A lone tryptophan, on a loop just past the end of a helix, marks one side of the binding site on this bacterial HTH cro/C1-type domain-containing protein. From there the site runs across an acidic helix and a proline-rich loop to a cluster of nonpolar side chains.

Target sequence: MDIRPIRSDEDHATALEEIERLWGADPDTDDGARLEILMMLVDAYEEANHPIPPSDPISAIEFMMDQRGLTRHDLEPMIGSRARVAEILNRKRALTLPMIRRLSEGLKIPVDILVRDYPVQRAA

Starting design, an 80-residue minibinder with three helices: EMSFEELLFEIGLFFSKSIKFIREKPVVTDAELEEAKRNLFRLARKLMRKFGKEEGLDVEDVLREAEELVKEIEEAFKAK

This is the structural model for those sequences.
């Protein structure tokens, strides 16, 4: 049973094949321990070489609108006027803490997602 | 560092974006399909690694749920 560093995409692919073979192994067995170690190595490689960026707050809001069939009008109780909703969704105005609170409660979005930093395009 | 709730949310969001991408793009290559499937399993592995013990997650249930999401992605691709 050889566990080796992952130093290339080829090593990564080989490790993924082994993880697939071991998936579901009882954690109290040697195979379960091997799976755990391989998942740590693969995760470290993927974070360093192929990161999936976290979603920004506006993408999270739009996702929940799509999932629940909501319109921009439905956001007005949480954000403000029609114009303010458009500015927020177009990333022209930053979310405020009161908006974040109401959006988290109303749309069931984790607060930690809504407080993330994201680019806001402001008029000069 | 992502919390358990954040990572679950990210998985749902990634799945939703993947389905939308497949349905809306006129031509989706096999490589693009496989990338979406790999990233779903990648997120499932991250969930198990970071939160499996703490949240009492069953490896078999997480695998089954990930496979169900991948199957939906494949069905969206085949429906094109």
């Amino acid at each position: 049973m050889d566990i080796r560093p992952i130093r290339s995409d080829e090593d990564h692919a080989t490790a993924l094949e082994e993880i697939e073979r071991l998936w579901g192994a009882d954690p109290d067995t040697d195979d379960g321990a091997r799976l755990e170690i391989l998942m740590m190595l693969v995760d470290a490689y993927e974070e360093a070489n192929h990161p999936i960026p976290p979603s920004d707050p506006i993408s999270a809001i739009e996702f929940m609108m799509d999932q629940r069939g909501l319109t921009r009008h439905d956001l007005e109780p949480m954000i403000g006027s029609r114009a303010r909703v458009a500015e927020i969704l177009n990333r022209k105005r930053a979310l405020t803490l009161p908006m974040i609170r109401r959006l988290s409660e109303g749309l069931k979005i984790p607060v930690d997602i809504l407080v993330r930093d994201y680019p806001v395009q402001r008029a000069a | 560092e992502m919390s358990f709730e954040e990572l679950l949310f990210e998985i749902g969001l990634f799945f939703s974006k993947s389905i939308k991408f497949i349905r809306e793009k006129p031509v989706v290559t096999d490589a693009e399909l496989e990338e979406a499937k790999r990233n779903l399993f990648r997120l499932a592995r991250k969930l198990m690694r970071k939160f499996g013990k703490e949240e009492g997650l069953d490896v078999e249930d997480v695998l089954r749920e990930a496979e169900e999401l991948v199957k939906e992605i494949e069905e969206a691709f085949k429906a094109k």

All structures here are computed models, and the binding outcomes are predictions drawn from them, not measurements. Each round compares a variant with the template, the best design up to that point.

## Round 1: position 63

The edit p.Leu63Phe, in the binder's third helix, leaves predicted affinity about the same. Leucine and phenylalanine both rest against target Trp23, while binder Arg45 loses its contact with that tryptophan in the variant. The aromatic ring brings no evident advantage, and the template keeps leucine.

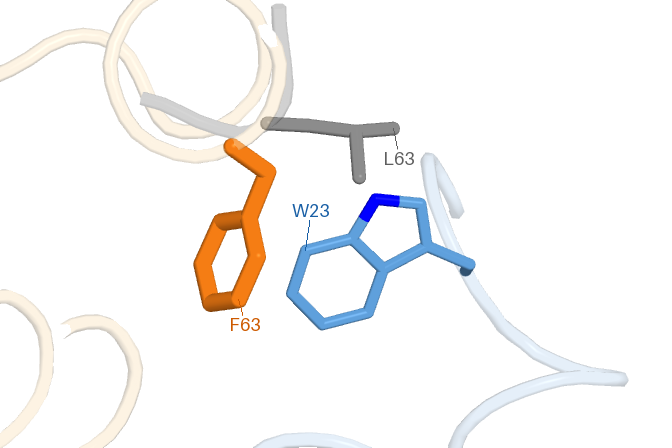
The edit p.Leu63Phe beside target Trp23, with the old side chain in gray, the new one in orange and the target in blue. Each close-up shows one of several predicted models, with close polar atoms joined by dashes; only those that persist from model to model count as bonds in the text.

## Round 2: positions 9 and 10

With p.Phe9Leu and p.Glu10Arg together in the first helix, predicted affinity falls sharply. In the template, Phe9 nestles among target Ala60, Phe63, Met64, Ile109, Pro110 and Ile113, while Glu10 hydrogen-bonds to target Ser55 and forms a salt bridge with target Arg116.

The variant cannot be placed reliably on the target, so its contacts are unknown. Leucine may underfill the nonpolar pocket, and arginine may be repelled by Arg116, but the two effects cannot be separated. Neither edit is kept.

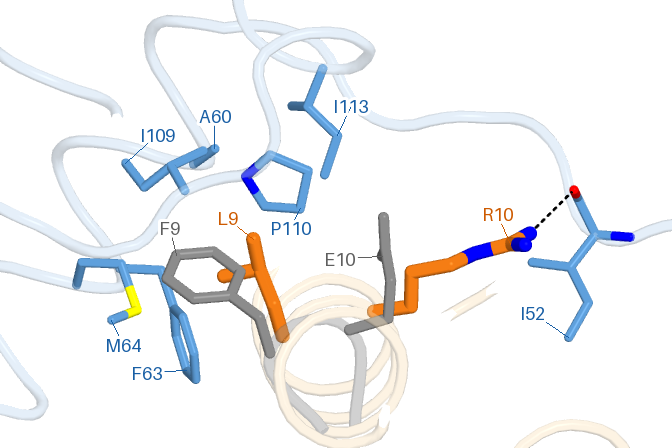
The edits p.Phe9Leu and p.Glu10Arg, with target Ile52, Ala60, Phe63, Met64, Ile109, Pro110 and Ile113.

## Round 3: position 59

In the third helix, p.Val59Ala is predicted to boost binding. Valine simply touches target Trp23, whereas alanine keeps that contact and adds a hydrogen bond to it from the binder's backbone. The smaller side chain probably lets the main chain approach the tryptophan more closely. Ala59 enters the template.

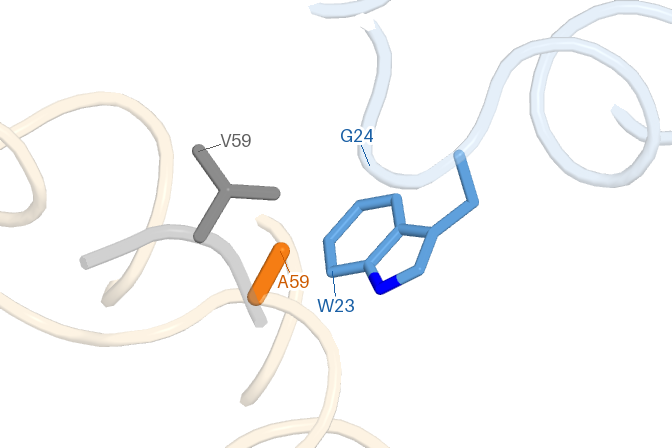
The edit p.Val59Ala next to target Trp23 and Gly24.

## Round 4: position 45

Predicted affinity is lower with p.Arg45Met, in the second helix. Arginine lies against target Trp23 and forms a salt bridge with target Glu46. Methionine still meets Trp23 and also reaches target Ile19, but cannot pair with the acid. The charge pair appears to be worth more than the added nonpolar contact, and Arg45 stays.

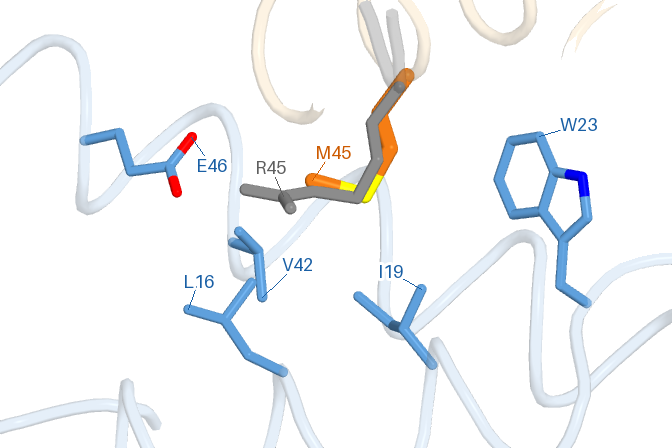
The edit p.Arg45Met among target Leu16, Ile19, Trp23, Val42 and Glu46.

## Round 5: position 14

The first-helix edit p.Phe14Tyr makes little difference to predicted affinity. Either ring leans on Ile52 in the target's proline-rich loop, and the added hydroxyl finds no partner on the target. The template retains Phe14.

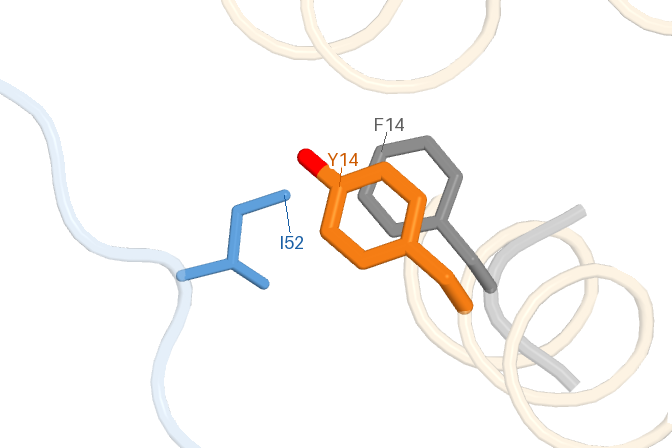
The edit p.Phe14Tyr beside target Ile52.

## Round 6: positions 14 and 39

When p.Phe14Leu is paired with p.Asn39Met, predicted affinity holds roughly steady. Leu14 has no consistent contact with the target, while Met39, in the second helix, touches target Ile52 as asparagine does. Binder Leu43 also loses touch with Ile52, and binder Arg42 loses its hydrogen bond to the backbone of target Glu46. These contacts may be dispensable, or methionine may compensate for them. Neither edit is carried forward.

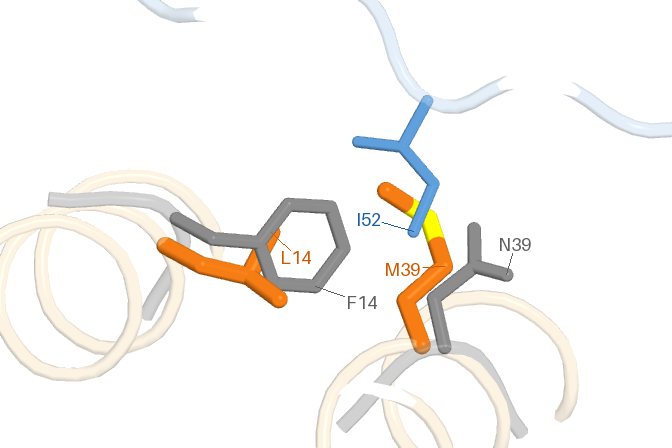
The edits p.Phe14Leu and p.Asn39Met around target Ile52.

## Round 7: positions 39 and 63

Combining p.Asn39Trp with p.Leu63Phe is expected to reduce affinity greatly. The new residues keep their predecessors' partners, target Ile52 and Trp23 respectively. Elsewhere, binder Leu13 parts from target Ser59, and binder Leu43 from Ile52.

These modest shifts do not explain so large a drop. Since p.Leu63Phe alone is neutral in round 1, the bulky tryptophan is the likelier cause, although that earlier variant lacks Ala59. Both edits are set aside.

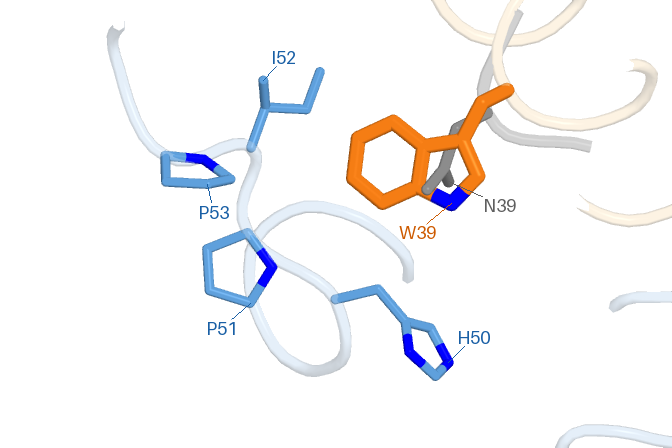
The edit p.Asn39Trp with target His50, Pro51, Ile52 and Pro53.

## Round 8: position 6

Predicted affinity is essentially unchanged by p.Glu6Gln, in the first helix. Glutamate forms a salt bridge with target Arg116 but sits close to the like charge of target Asp112. Glutamine gives up the bridge, hydrogen-bonds to Asp112 and touches target Pro110. Binder Arg42 also loses its bond to the backbone of target Glu46. Gains and losses plausibly cancel, and Glu6 remains.

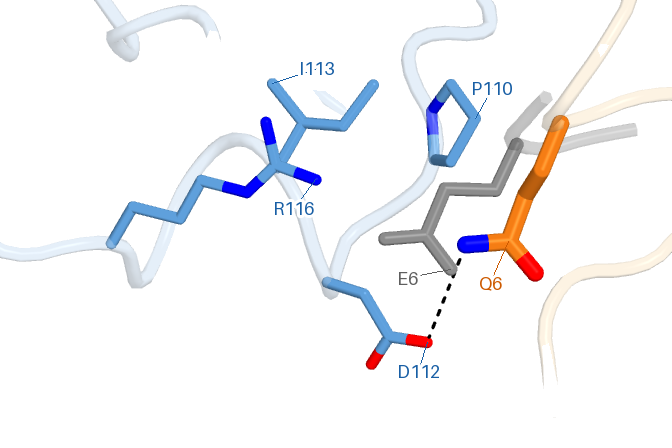
The edit p.Glu6Gln near target Pro110, Asp112, Ile113 and Arg116.

## Round 9: position 13

With p.Leu13Met, also in the first helix, predicted affinity stays about level. Leucine contacts target Ser55, Ser59, Ala60 and Phe63, and methionine keeps all but Ser59. The two nonpolar side chains are similar in size and seem interchangeable here, so the template is unaltered.

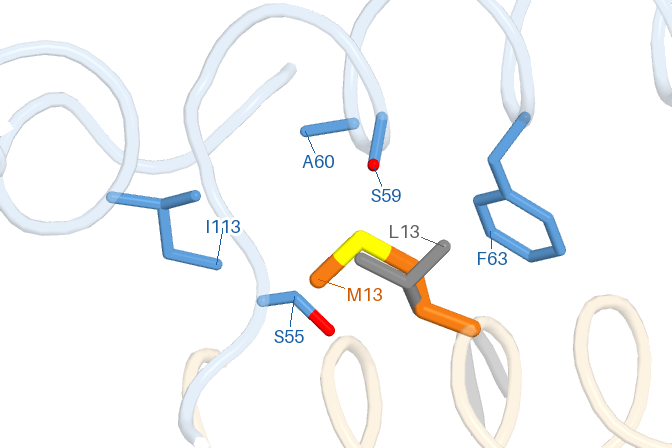
The edit p.Leu13Met with target Ser55, Ser59, Ala60, Phe63 and Ile113.

## Round 10: position 13

The edit p.Leu13Tyr is expected to enhance affinity. Tyrosine gives up leucine's contact with target Ala60, but still lies against target Ser55, Ser59 and Phe63 and adds a hydrogen bond to Ser59. Binder Glu10 also gains contact with target Pro54. A ring tipped with a hydroxyl seems well matched to this partly aromatic, partly polar patch. Tyr13 joins the template.

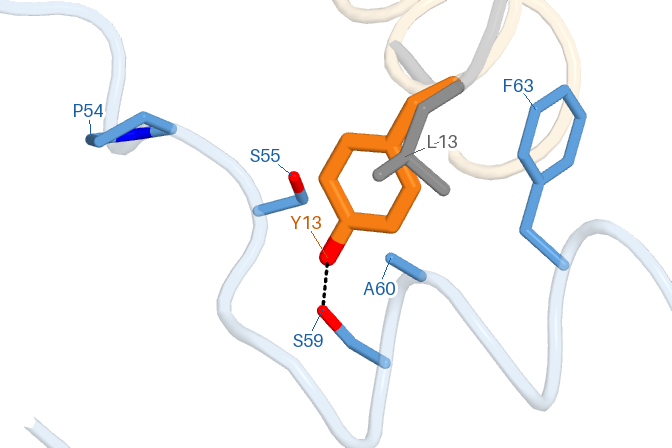
The edit p.Leu13Tyr with target Pro54, Ser55, Ser59, Ala60 and Phe63.

## Round 11: positions 42 and 49

After p.Arg42Ser and p.Arg49Leu, both in the second helix, predicted affinity rises. Binder Arg42 forms a salt bridge with target Glu46, hydrogen-bonds to the target backbone at Glu46 and His50, and touches target Ile52. Serine only hydrogen-bonds to Glu46. Binder Leu49 covers target Met39, Met40 and Asp43 as arginine does, without the salt bridge to Asp43. Binder Lys50 now pairs with that aspartate, and binder Arg45 reaches target Leu16.

Leucine may suit the methionines better while lysine takes over the charge pairing, but neither edit is tested alone. Both pass into the template.

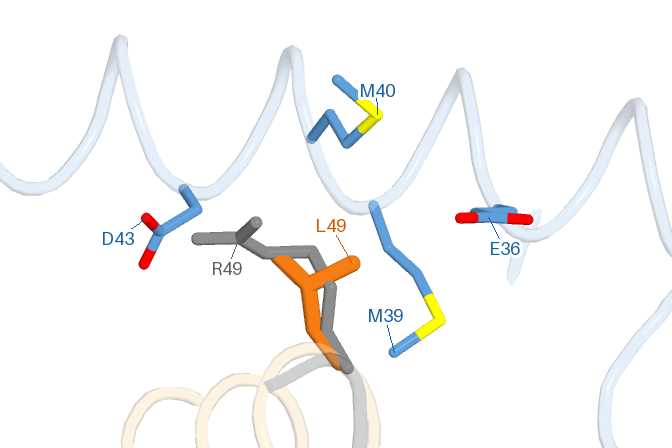
The edit p.Arg49Leu facing target Glu36, Met39, Met40 and Asp43.

## Round 12: position 10

Introducing p.Glu10Trp is predicted to diminish binding. Tryptophan spreads along target Ile52, Pro53 and Pro54 and hydrogen-bonds to the Pro53 backbone. Gone are glutamate's hydrogen bonds to the side chain and backbone of target Ser55, its salt bridge with target Arg116, and the bond from binder Tyr13 to target Ser59. The new surface contact apparently cannot replace this polar network, so Glu10 is retained.

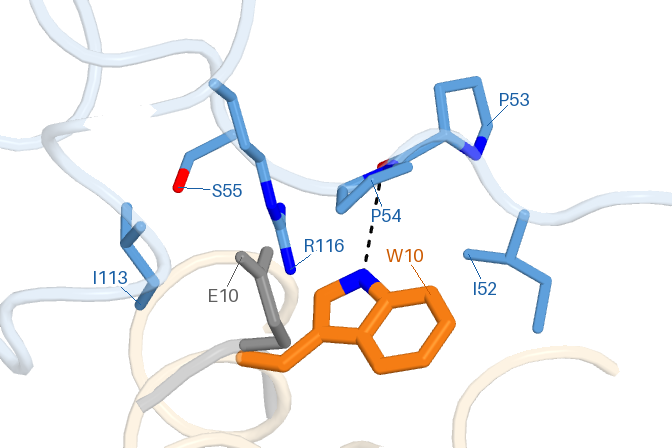
The edit p.Glu10Trp with target Ile52, Pro53, Pro54, Ser55, Ile113 and Arg116.

## Round 13: position 43

The second-helix edit p.Leu43Met has no appreciable effect on predicted affinity. Both side chains meet target Ile52, which seems to accept a branched or a straight nonpolar partner. Leu43 stays in place.

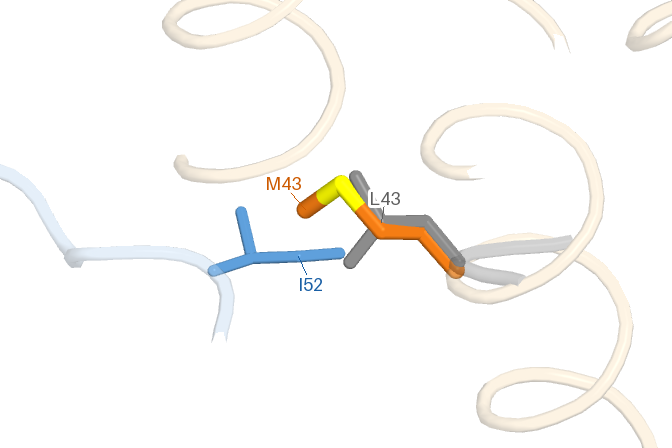
The edit p.Leu43Met beside target Ile52.

## Round 14: position 13

With p.Tyr13Val, predicted affinity falls. Valine still touches target Ser55 and Phe63 but loses both the contact and the hydrogen bond with target Ser59. This supports the inference that tyrosine's reach and hydroxyl matter, and the template keeps Tyr13.

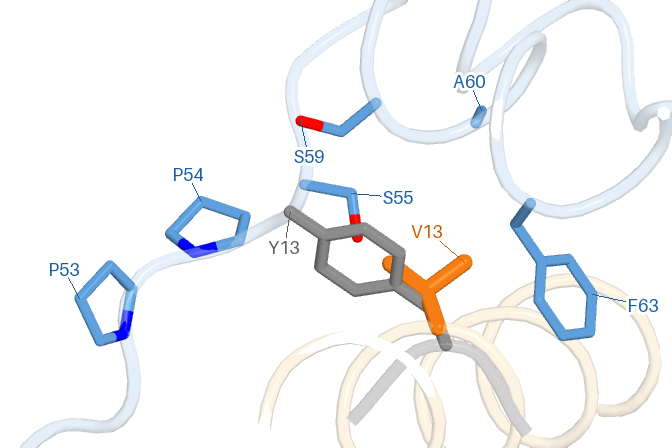
The edit p.Tyr13Val with target Pro53, Pro54, Ser55, Ser59, Ala60 and Phe63.

## Round 15: positions 48 and 63

Together, p.Met48Tyr and p.Leu63Gly leave predicted affinity much as it is. Tyr48, in the second helix, takes over methionine's contacts with target Trp23 and Met39. Gly63 only grazes Trp23, and binder Arg45 no longer reaches target Leu16. Either binder Leu63 contributes little or the tyrosine offsets its removal. Neither edit is adopted.

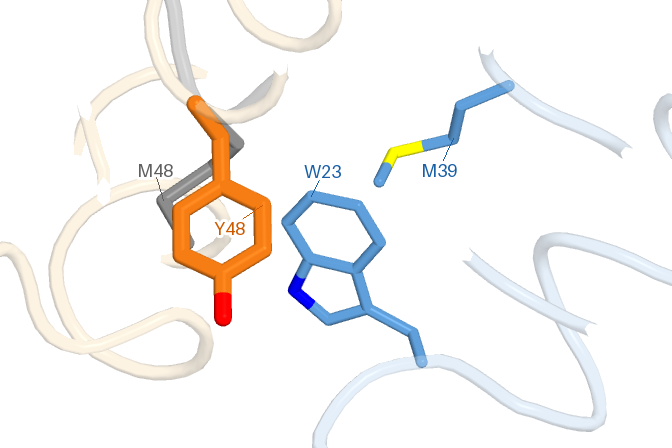
The edit p.Met48Tyr with target Trp23 and Met39.

## Round 16: position 20

For p.Lys20Arg, in the first helix, predicted affinity is about equal to the template's. Lysine forms a salt bridge with target Asp66, whereas arginine makes no lasting contact with the target. That suggests the bridge adds little. Lys20 is left as it is.

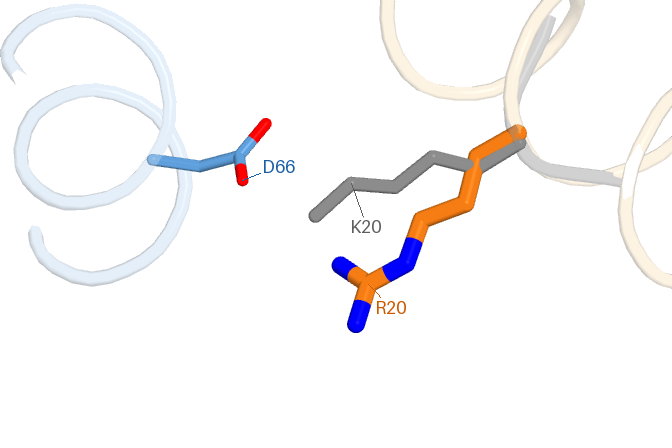
The edit p.Lys20Arg near target Asp66.

## The final design

The best design is the template from round 11, carrying p.Leu13Tyr, p.Arg42Ser, p.Arg49Leu and p.Val59Ala. Its predicted affinity is far higher than the starting design's, and its interface is modeled with confidence.

Final sequence: EMSFEELLFEIGYFFSKSIKFIREKPVVTDAELEEAKRNLFSLARKLMLKFGKEEGLDAEDVLREAEELVKEIEEAFKAK

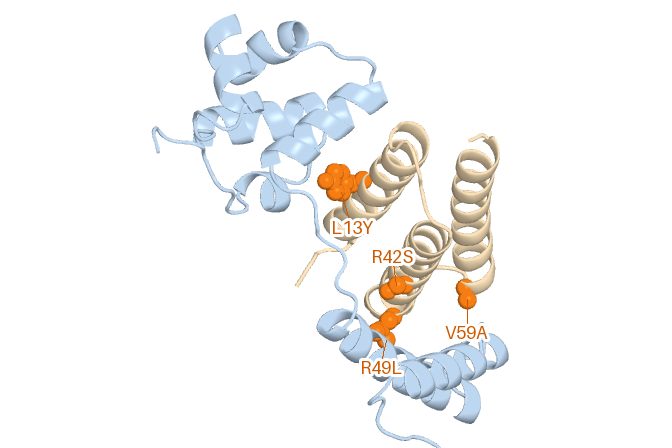
The final complex, with the target in pale blue, the binder in pale orange and the side chains that differ from the start as orange spheres.

## What this target wants

On the binder's first helix, the predictions favor Phe9 in the nonpolar pocket around target Phe63, an acidic Glu10 facing target Ser55 and Arg116, and Tyr13 extending a hydroxyl to target Ser59. On the second, they favor Arg45 spanning target Trp23 and Glu46, and small, polar Ser42 combined with nonpolar Leu49, while binder Lys46 and Lys50 meet the acids of the target helix. On the third, they favor a small Ala59, whose backbone can bond to target Trp23.

Binder positions 6, 14, 20, 43 and 63 each tolerate a conservative edit with no predicted gain. The models argue against trading the charged residues at 10 or 45 for nonpolar contact, or shortening Tyr13 to valine. The largest predicted losses come from two pairs, p.Phe9Leu with p.Glu10Arg and p.Asn39Trp with p.Leu63Phe, and both combinations are best avoided.